Scientist: The target is a DUF1822 domain-containing protein from Cyanobacteriota, possibly just one domain of it: MSAVIELSQTNSAGVLAIDLIDLLRAVPEEEHKLVWAILDLEASGDISEVWEAGIVDLETQISSSPIILNWQDLVKLANLFDQVINLTLVACLNAADIPAVDFDITNSACELAFELVDSTVWRIFARREDTLDAFVKPQLQSAA

The starting design is a 63-residue minibinder: MKTKYISFKLTDKQATGKTFKKLFSKIFKLARIYAAKGYVLEVTITVKIGGVEFEFRLRVEVR

How does it sit?

Colleague: All the structures and binding outcomes here come from prediction, not measurement. The binder's helix lays Lys26, Lys29, Leu30, Ile33, Tyr34 and Lys37 across the target's strands, around Glu42, Ser44, Gln83 and Ile85. From the binder's first strand, Phe8 and Leu10 lean on a target helix at Val56, and Lys4 pairs with target Asp82.

Scientist: Each step builds on the best design so far, the working design. Does it gain or lose affinity with Leu30Ala and Tyr34Phe?

Colleague: It is predicted to lose affinity. Leu30 rests on the target's Ser44, Gln83 and Ile85, and Tyr34 on Gln83. Alanine removes most of one side chain and phenylalanine the other's hydroxyl, so either could matter. The variant has no reliable placement, leaving its contacts unknown.

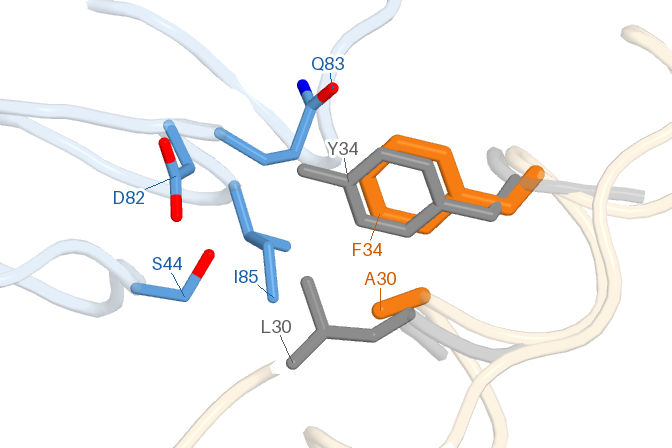
Leu30Ala and Tyr34Phe, laid onto the earlier pose near target Ser44, Asp82, Gln83 and Ile85, with old side chains gray, new ones orange and target residues blue. Here and below, any dashes link polar atoms that lie close in one sampled model; a bond that most other predictions lack is treated as absent in the text.

Scientist: Which way do Ala36His and Lys37Ile shift affinity?

Colleague: Downward, by prediction. Ala36 only grazes the target's Ala13 and Val15, while Lys37 lies against Val15 and hydrogen-bonds to Gln83. Isoleucine cannot make that bond, and histidine may crowd the target's loop, but no dependable pose emerges to check either idea.

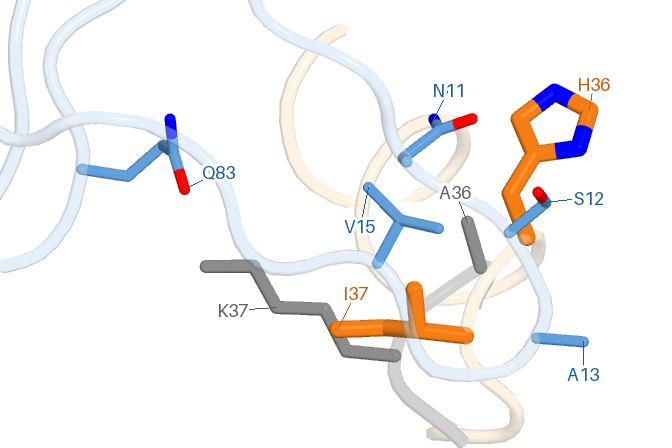
Ala36His and Lys37Ile near target Ala13, Val15 and Gln83.

Scientist: Is a variant with Lys26Trp and Lys37Asn a stronger or weaker binder?

Colleague: Weaker in the model, with an uncertain pose. Lys26 lies along the target's Glu42 and Ile85, hydrogen-bonds to the Ala43 backbone and forms a salt bridge with Glu59. Tryptophan trades that charge for bulk, and asparagine may be too short to replace Lys37.

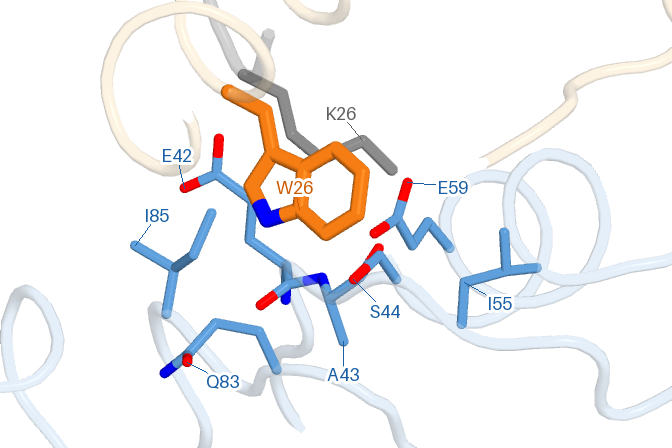
Lys26Trp, laid onto the earlier pose near target Glu42, Ala43, Glu59 and Ile85.

Scientist: Is binding gained or reduced with Lys26His alone?

Colleague: Predicted binding is reduced, and no convincing pose remains. This isolates position 26. Histidine is shorter and mostly neutral, so it probably cannot serve both the target's Ala43 backbone and Glu59 as lysine's charged tip does.

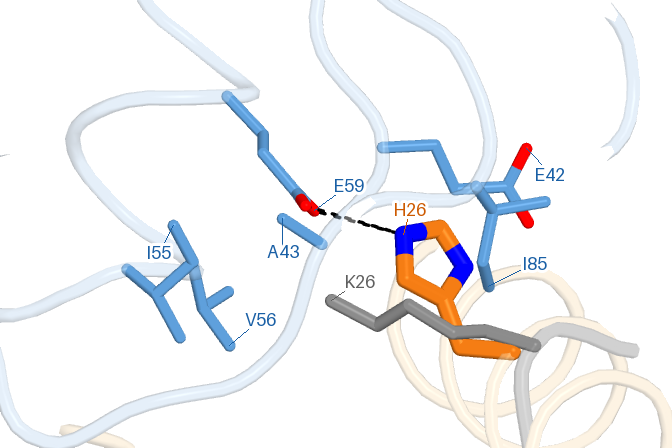
Lys26His near target Glu42, Ala43, Glu59 and Ile85.

Scientist: Would it bind better or worse after Lys26Thr and Lys37Phe?

Colleague: Worse, the prediction says, and its position is unresolved. Threonine lacks the length and charge to pair with target Glu59, and phenylalanine has no donor for target Gln83. Either loss could be responsible.

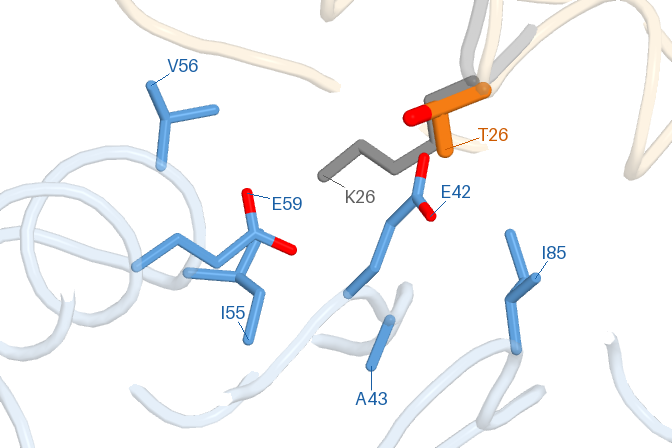
Lys26Thr, laid onto the earlier pose near target Glu42, Ala43, Glu59 and Ile85.

Scientist: Does Leu23Met enhance binding?

Colleague: No, computed binding is diminished. Leu23, on the binder's helix, just brushes target Val56, yet this mild change leaves no trustworthy pose. The contacts don't explain it; leucine's shape may help support the binder's own fold.

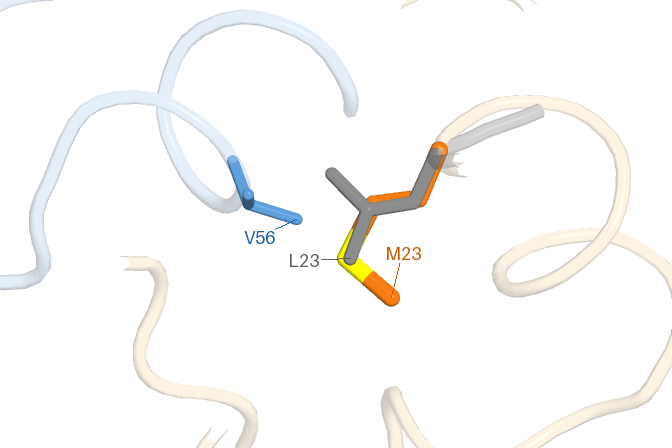
Leu23Met beside target Val56.

Scientist: Do Lys4Arg and Leu30Val gain or lose affinity?

Colleague: They lose predicted affinity, and the placement becomes doubtful. Arginine keeps the charge that pairs Lys4 with target Asp82, though its geometry differs. Valine is shorter than leucine and less suited to a helix, so it may cover the target's Ser44, Gln83 and Ile85 poorly. The two effects can't be separated.

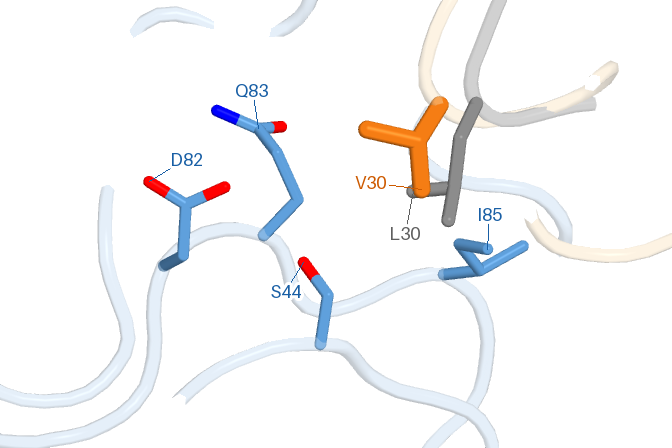
Leu30Val near target Ser44, Asp82, Gln83 and Ile85.

Scientist: In which direction do Leu23Ala and Leu30Lys move affinity?

Colleague: It likely drops. Alanine shrinks the side chain near target Val56, and lysine brings a charge to where Leu30 lies snugly against target Ile85. Even an acidic target may not welcome lysine everywhere, although without a settled pose that is inference.

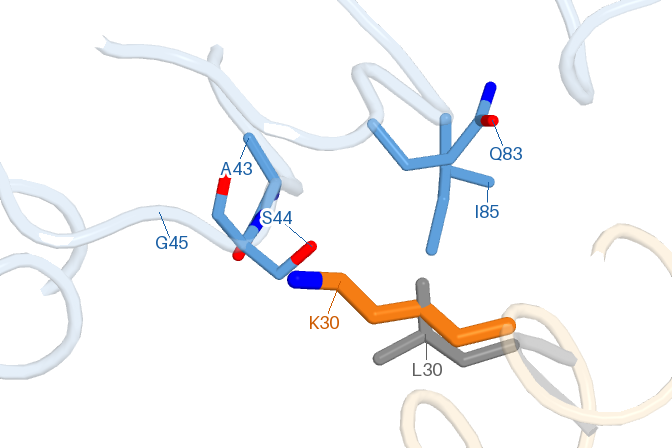
Leu30Lys, laid onto the earlier pose near target Ser44, Gln83 and Ile85.

Scientist: Is the binder stronger or weaker with Lys13Arg and Gln14Leu?

Colleague: Much stronger, as modelled. Both sit in a binder loop. Lys13 has no lasting target contact, whereas Arg13 forms a salt bridge with the target's Asp57. Gln14 only skims the target's Val56, Asp57 and Thr60, while Leu14 nestles against them. A charge pair beside nonpolar packing plausibly fastens the loop to that helix, though neither change earns the credit alone. Both enter the working design.

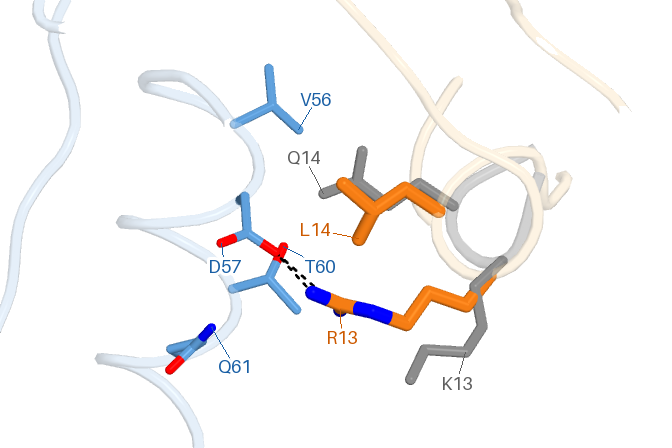
Lys13Arg and Gln14Leu near target Val56, Asp57, Thr60 and Gln61.

Scientist: From there, is binding gained or reduced with Ile6Lys and Leu23Tyr?

Colleague: Sharply reduced in the prediction, with no credible pose. Ile6, on the first strand, barely reaches target Asp82, and Leu23 barely reaches target Val56. Such faint contacts don't account for the drop. A new charge and a bulky ring might disturb the binder's internal packing.

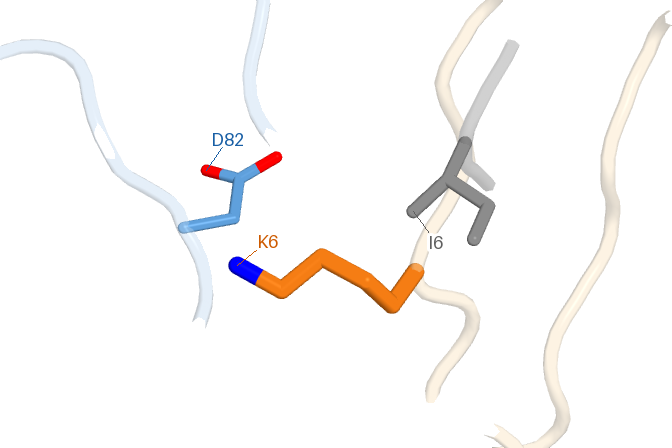
Ile6Lys, laid onto the earlier pose beside target Asp82.

Scientist: Would it bind better or worse with Leu23Val and Leu30Ser?

Colleague: Far worse, by the model, which cannot place it firmly. Small, polar serine gives up Leu30's coverage of the target's Ser44, Gln83 and Ile85. Valine also reshapes position 23, already sensitive to methionine, so both may contribute.

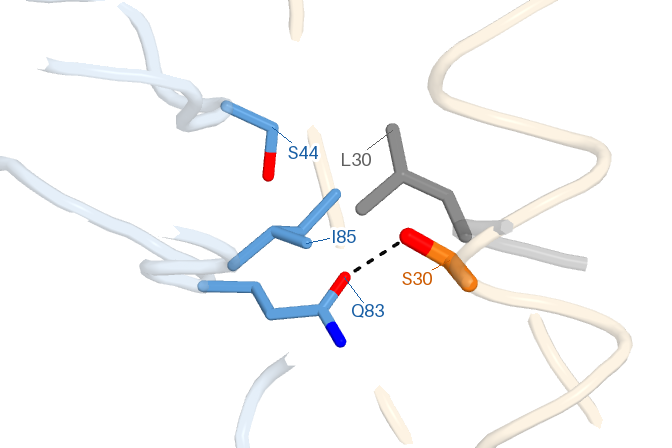
Leu30Ser near target Ser44, Gln83 and Ile85.

Scientist: Is binding enhanced by Lys9Arg and Lys26Ala?

Colleague: No, it is predicted to fall steeply, and the pose is unclear. Lys9, on the first strand, hydrogen-bonds to the target's Glu52 backbone and rests on Ala53, which arginine could in principle also do. Alanine cannot replace Lys26's bonds to target Ala43 and Glu59, making it the likelier cause.

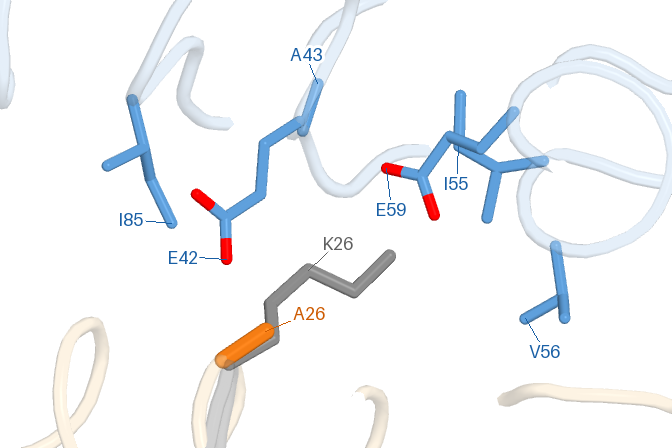
Lys26Ala, laid onto the earlier pose near target Glu42, Ala43, Glu59 and Ile85.

Scientist: Is affinity gained or lost with Lys4Tyr and Lys29Leu?

Colleague: A great deal of computed affinity is lost, along with any clear pose. Lys4 forms a salt bridge with target Asp82, and Lys29 forms one with target Glu42 while lying against Ile85. Neutral replacements might still pack, but cannot complement those acids.

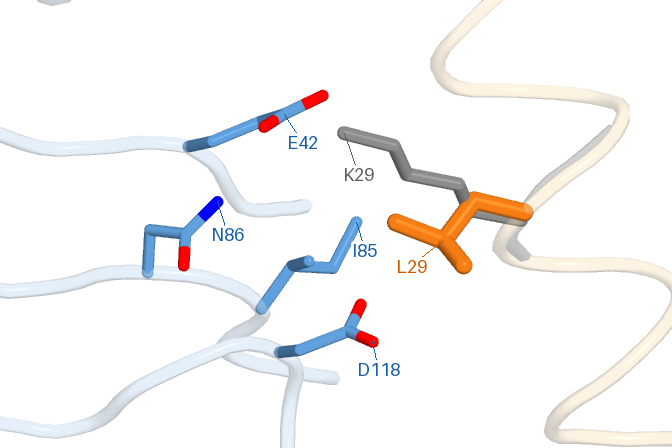
Lys29Leu near target Glu42, Ile85, Asn86 and Asp118.

Scientist: Which way does affinity go with Leu14Ile and Lys26Ala?

Colleague: Far downward, the model suggests, without a secure pose. Isoleucine branches closer to the backbone and might fit the target's Val56, Asp57 and Thr60 differently from Leu14. But Lys26 loses its charged tip again, so this says little about isoleucine itself.

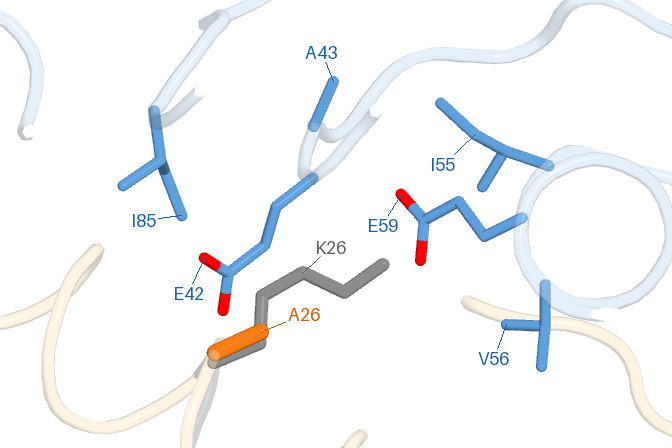
Lys26Ala near target Glu42, Ala43, Val56, Glu59 and Ile85.

Scientist: Is Lys37Ile by itself a stronger or weaker binder?

Colleague: It is expected to be much weaker, and its placement is uncertain. Isoleucine could offer target Val15 a nonpolar surface, but no hydrogen bond to Gln83. Together with the asparagine and phenylalanine variants, this suggests the position needs both length and a polar tip.

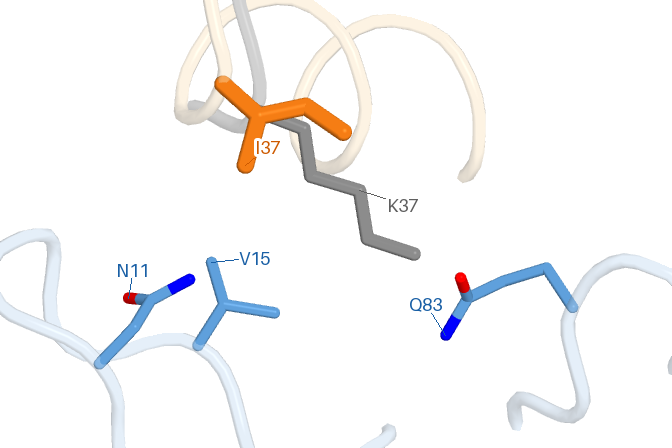
Lys37Ile near target Asn11, Val15 and Gln83.

Scientist: Is binding gained or reduced with Leu58Phe?

Colleague: Gained, according to the prediction. Position 58 is on the binder's third strand, and neither side chain keeps up any contact with the target, so the interface offers no explanation. The larger ring may steady the binder's fold. Phe58 joins the working design.

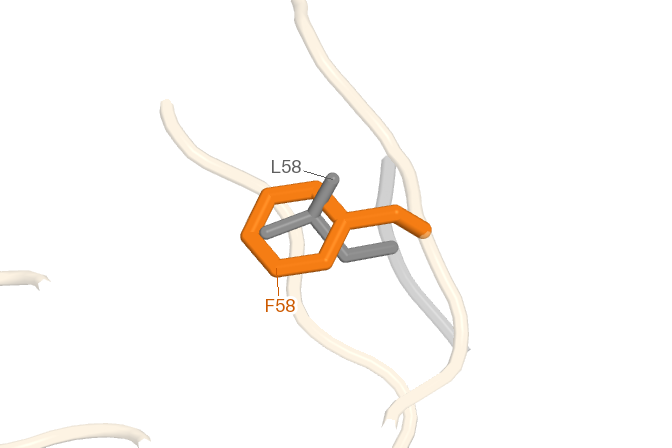
Leu58Phe, with no target residue close enough to be drawn.

Scientist: Would it bind better or worse after Leu30Gln and Tyr34Phe?

Colleague: Much worse in the model, with no dependable pose. Glutamine is near leucine's size but polar, perhaps a poor partner for target Ile85. In the working design, Tyr34 now hydrogen-bonds to target Asp82 as well as resting on Gln83, and phenylalanine lacks the hydroxyl for that.

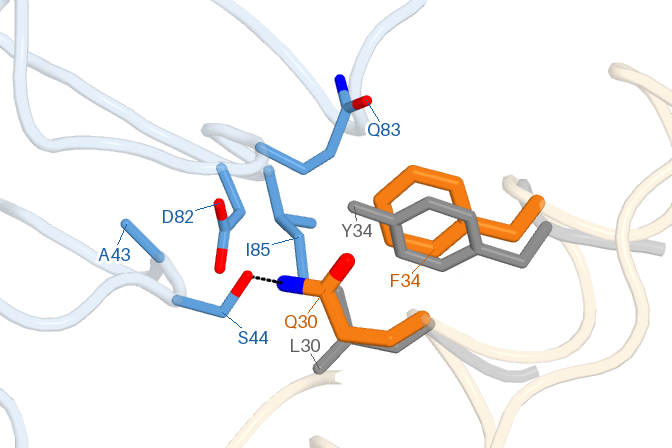
Leu30Gln and Tyr34Phe near target Ser44, Asp82, Gln83 and Ile85.

Scientist: Do Tyr5Lys and Lys9Leu enhance binding?

Colleague: Yes, predicted binding is enhanced, and both are kept. Position 5, on the first strand, has no persistent target contact before or after. By now Lys9 only grazes the target's Glu52, Ala53 and Val56, and Leu9 likewise grazes Ala53 and Val56. The contacts explain neither the gain nor which change brings it.

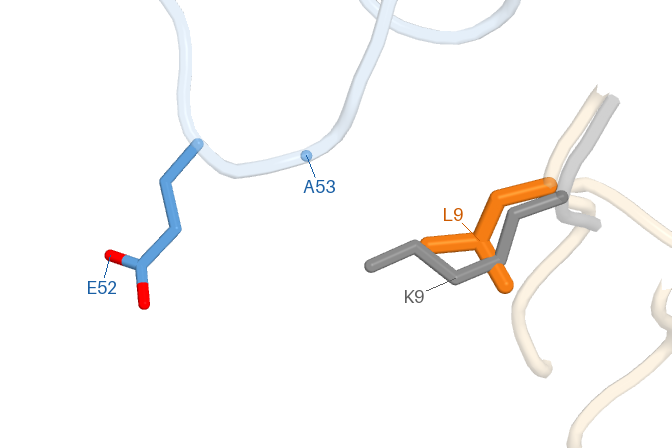
Lys9Leu near target Glu52 and Ala53.

Scientist: Which design is best overall?

Colleague: The one carrying Tyr5Lys, Lys9Leu, Lys13Arg, Gln14Leu and Leu58Phe. It has a confidently modelled interface and is predicted to bind far better than the start. Its sequence is: MKTKKISFLLTDRLATGKTFKKLFSKIFKLARIYAAKGYVLEVTITVKIGGVEFEFRFRVEVR

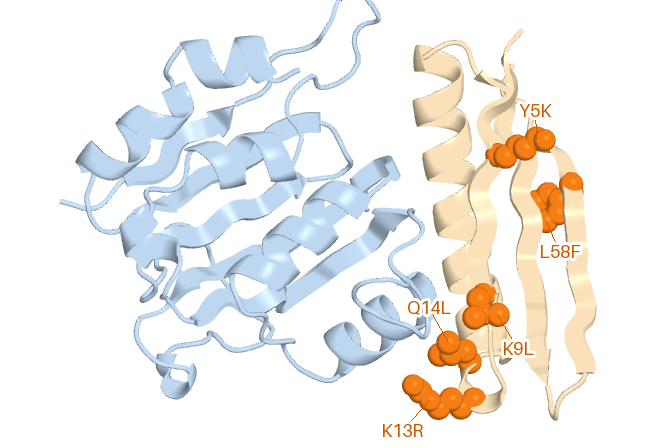
The whole final complex, with the target pale blue, the binder pale orange and side chains that differ from the start as orange spheres.

Scientist: So what does this target want from a binder?

Colleague: The predictions favor positive charges aimed at its acids: binder Lys4 at target Asp82, Arg13 at Asp57, Lys26 at Glu59 and Lys29 at Glu42. They also favor long hydrogen-bond donors, with binder Lys37 reaching target Gln83 and Tyr34 reaching Asp82. Among these, only Lys26 and Lys37 have support from single changes.

Between the polar contacts, they favor nonpolar packing: binder Phe8, Leu10 and Leu14 around target Val56, Leu30 across Ser44, Gln83 and Ile85, and Ile33 on Gln83. Leu23 and Phe58 seem worth keeping too, perhaps for the fold.

They argue against shortening or neutralizing the lysines at 26 and 37, and against replacing Leu23. Smaller or polar side chains at 30 also look unfavorable, though each comes paired with another change.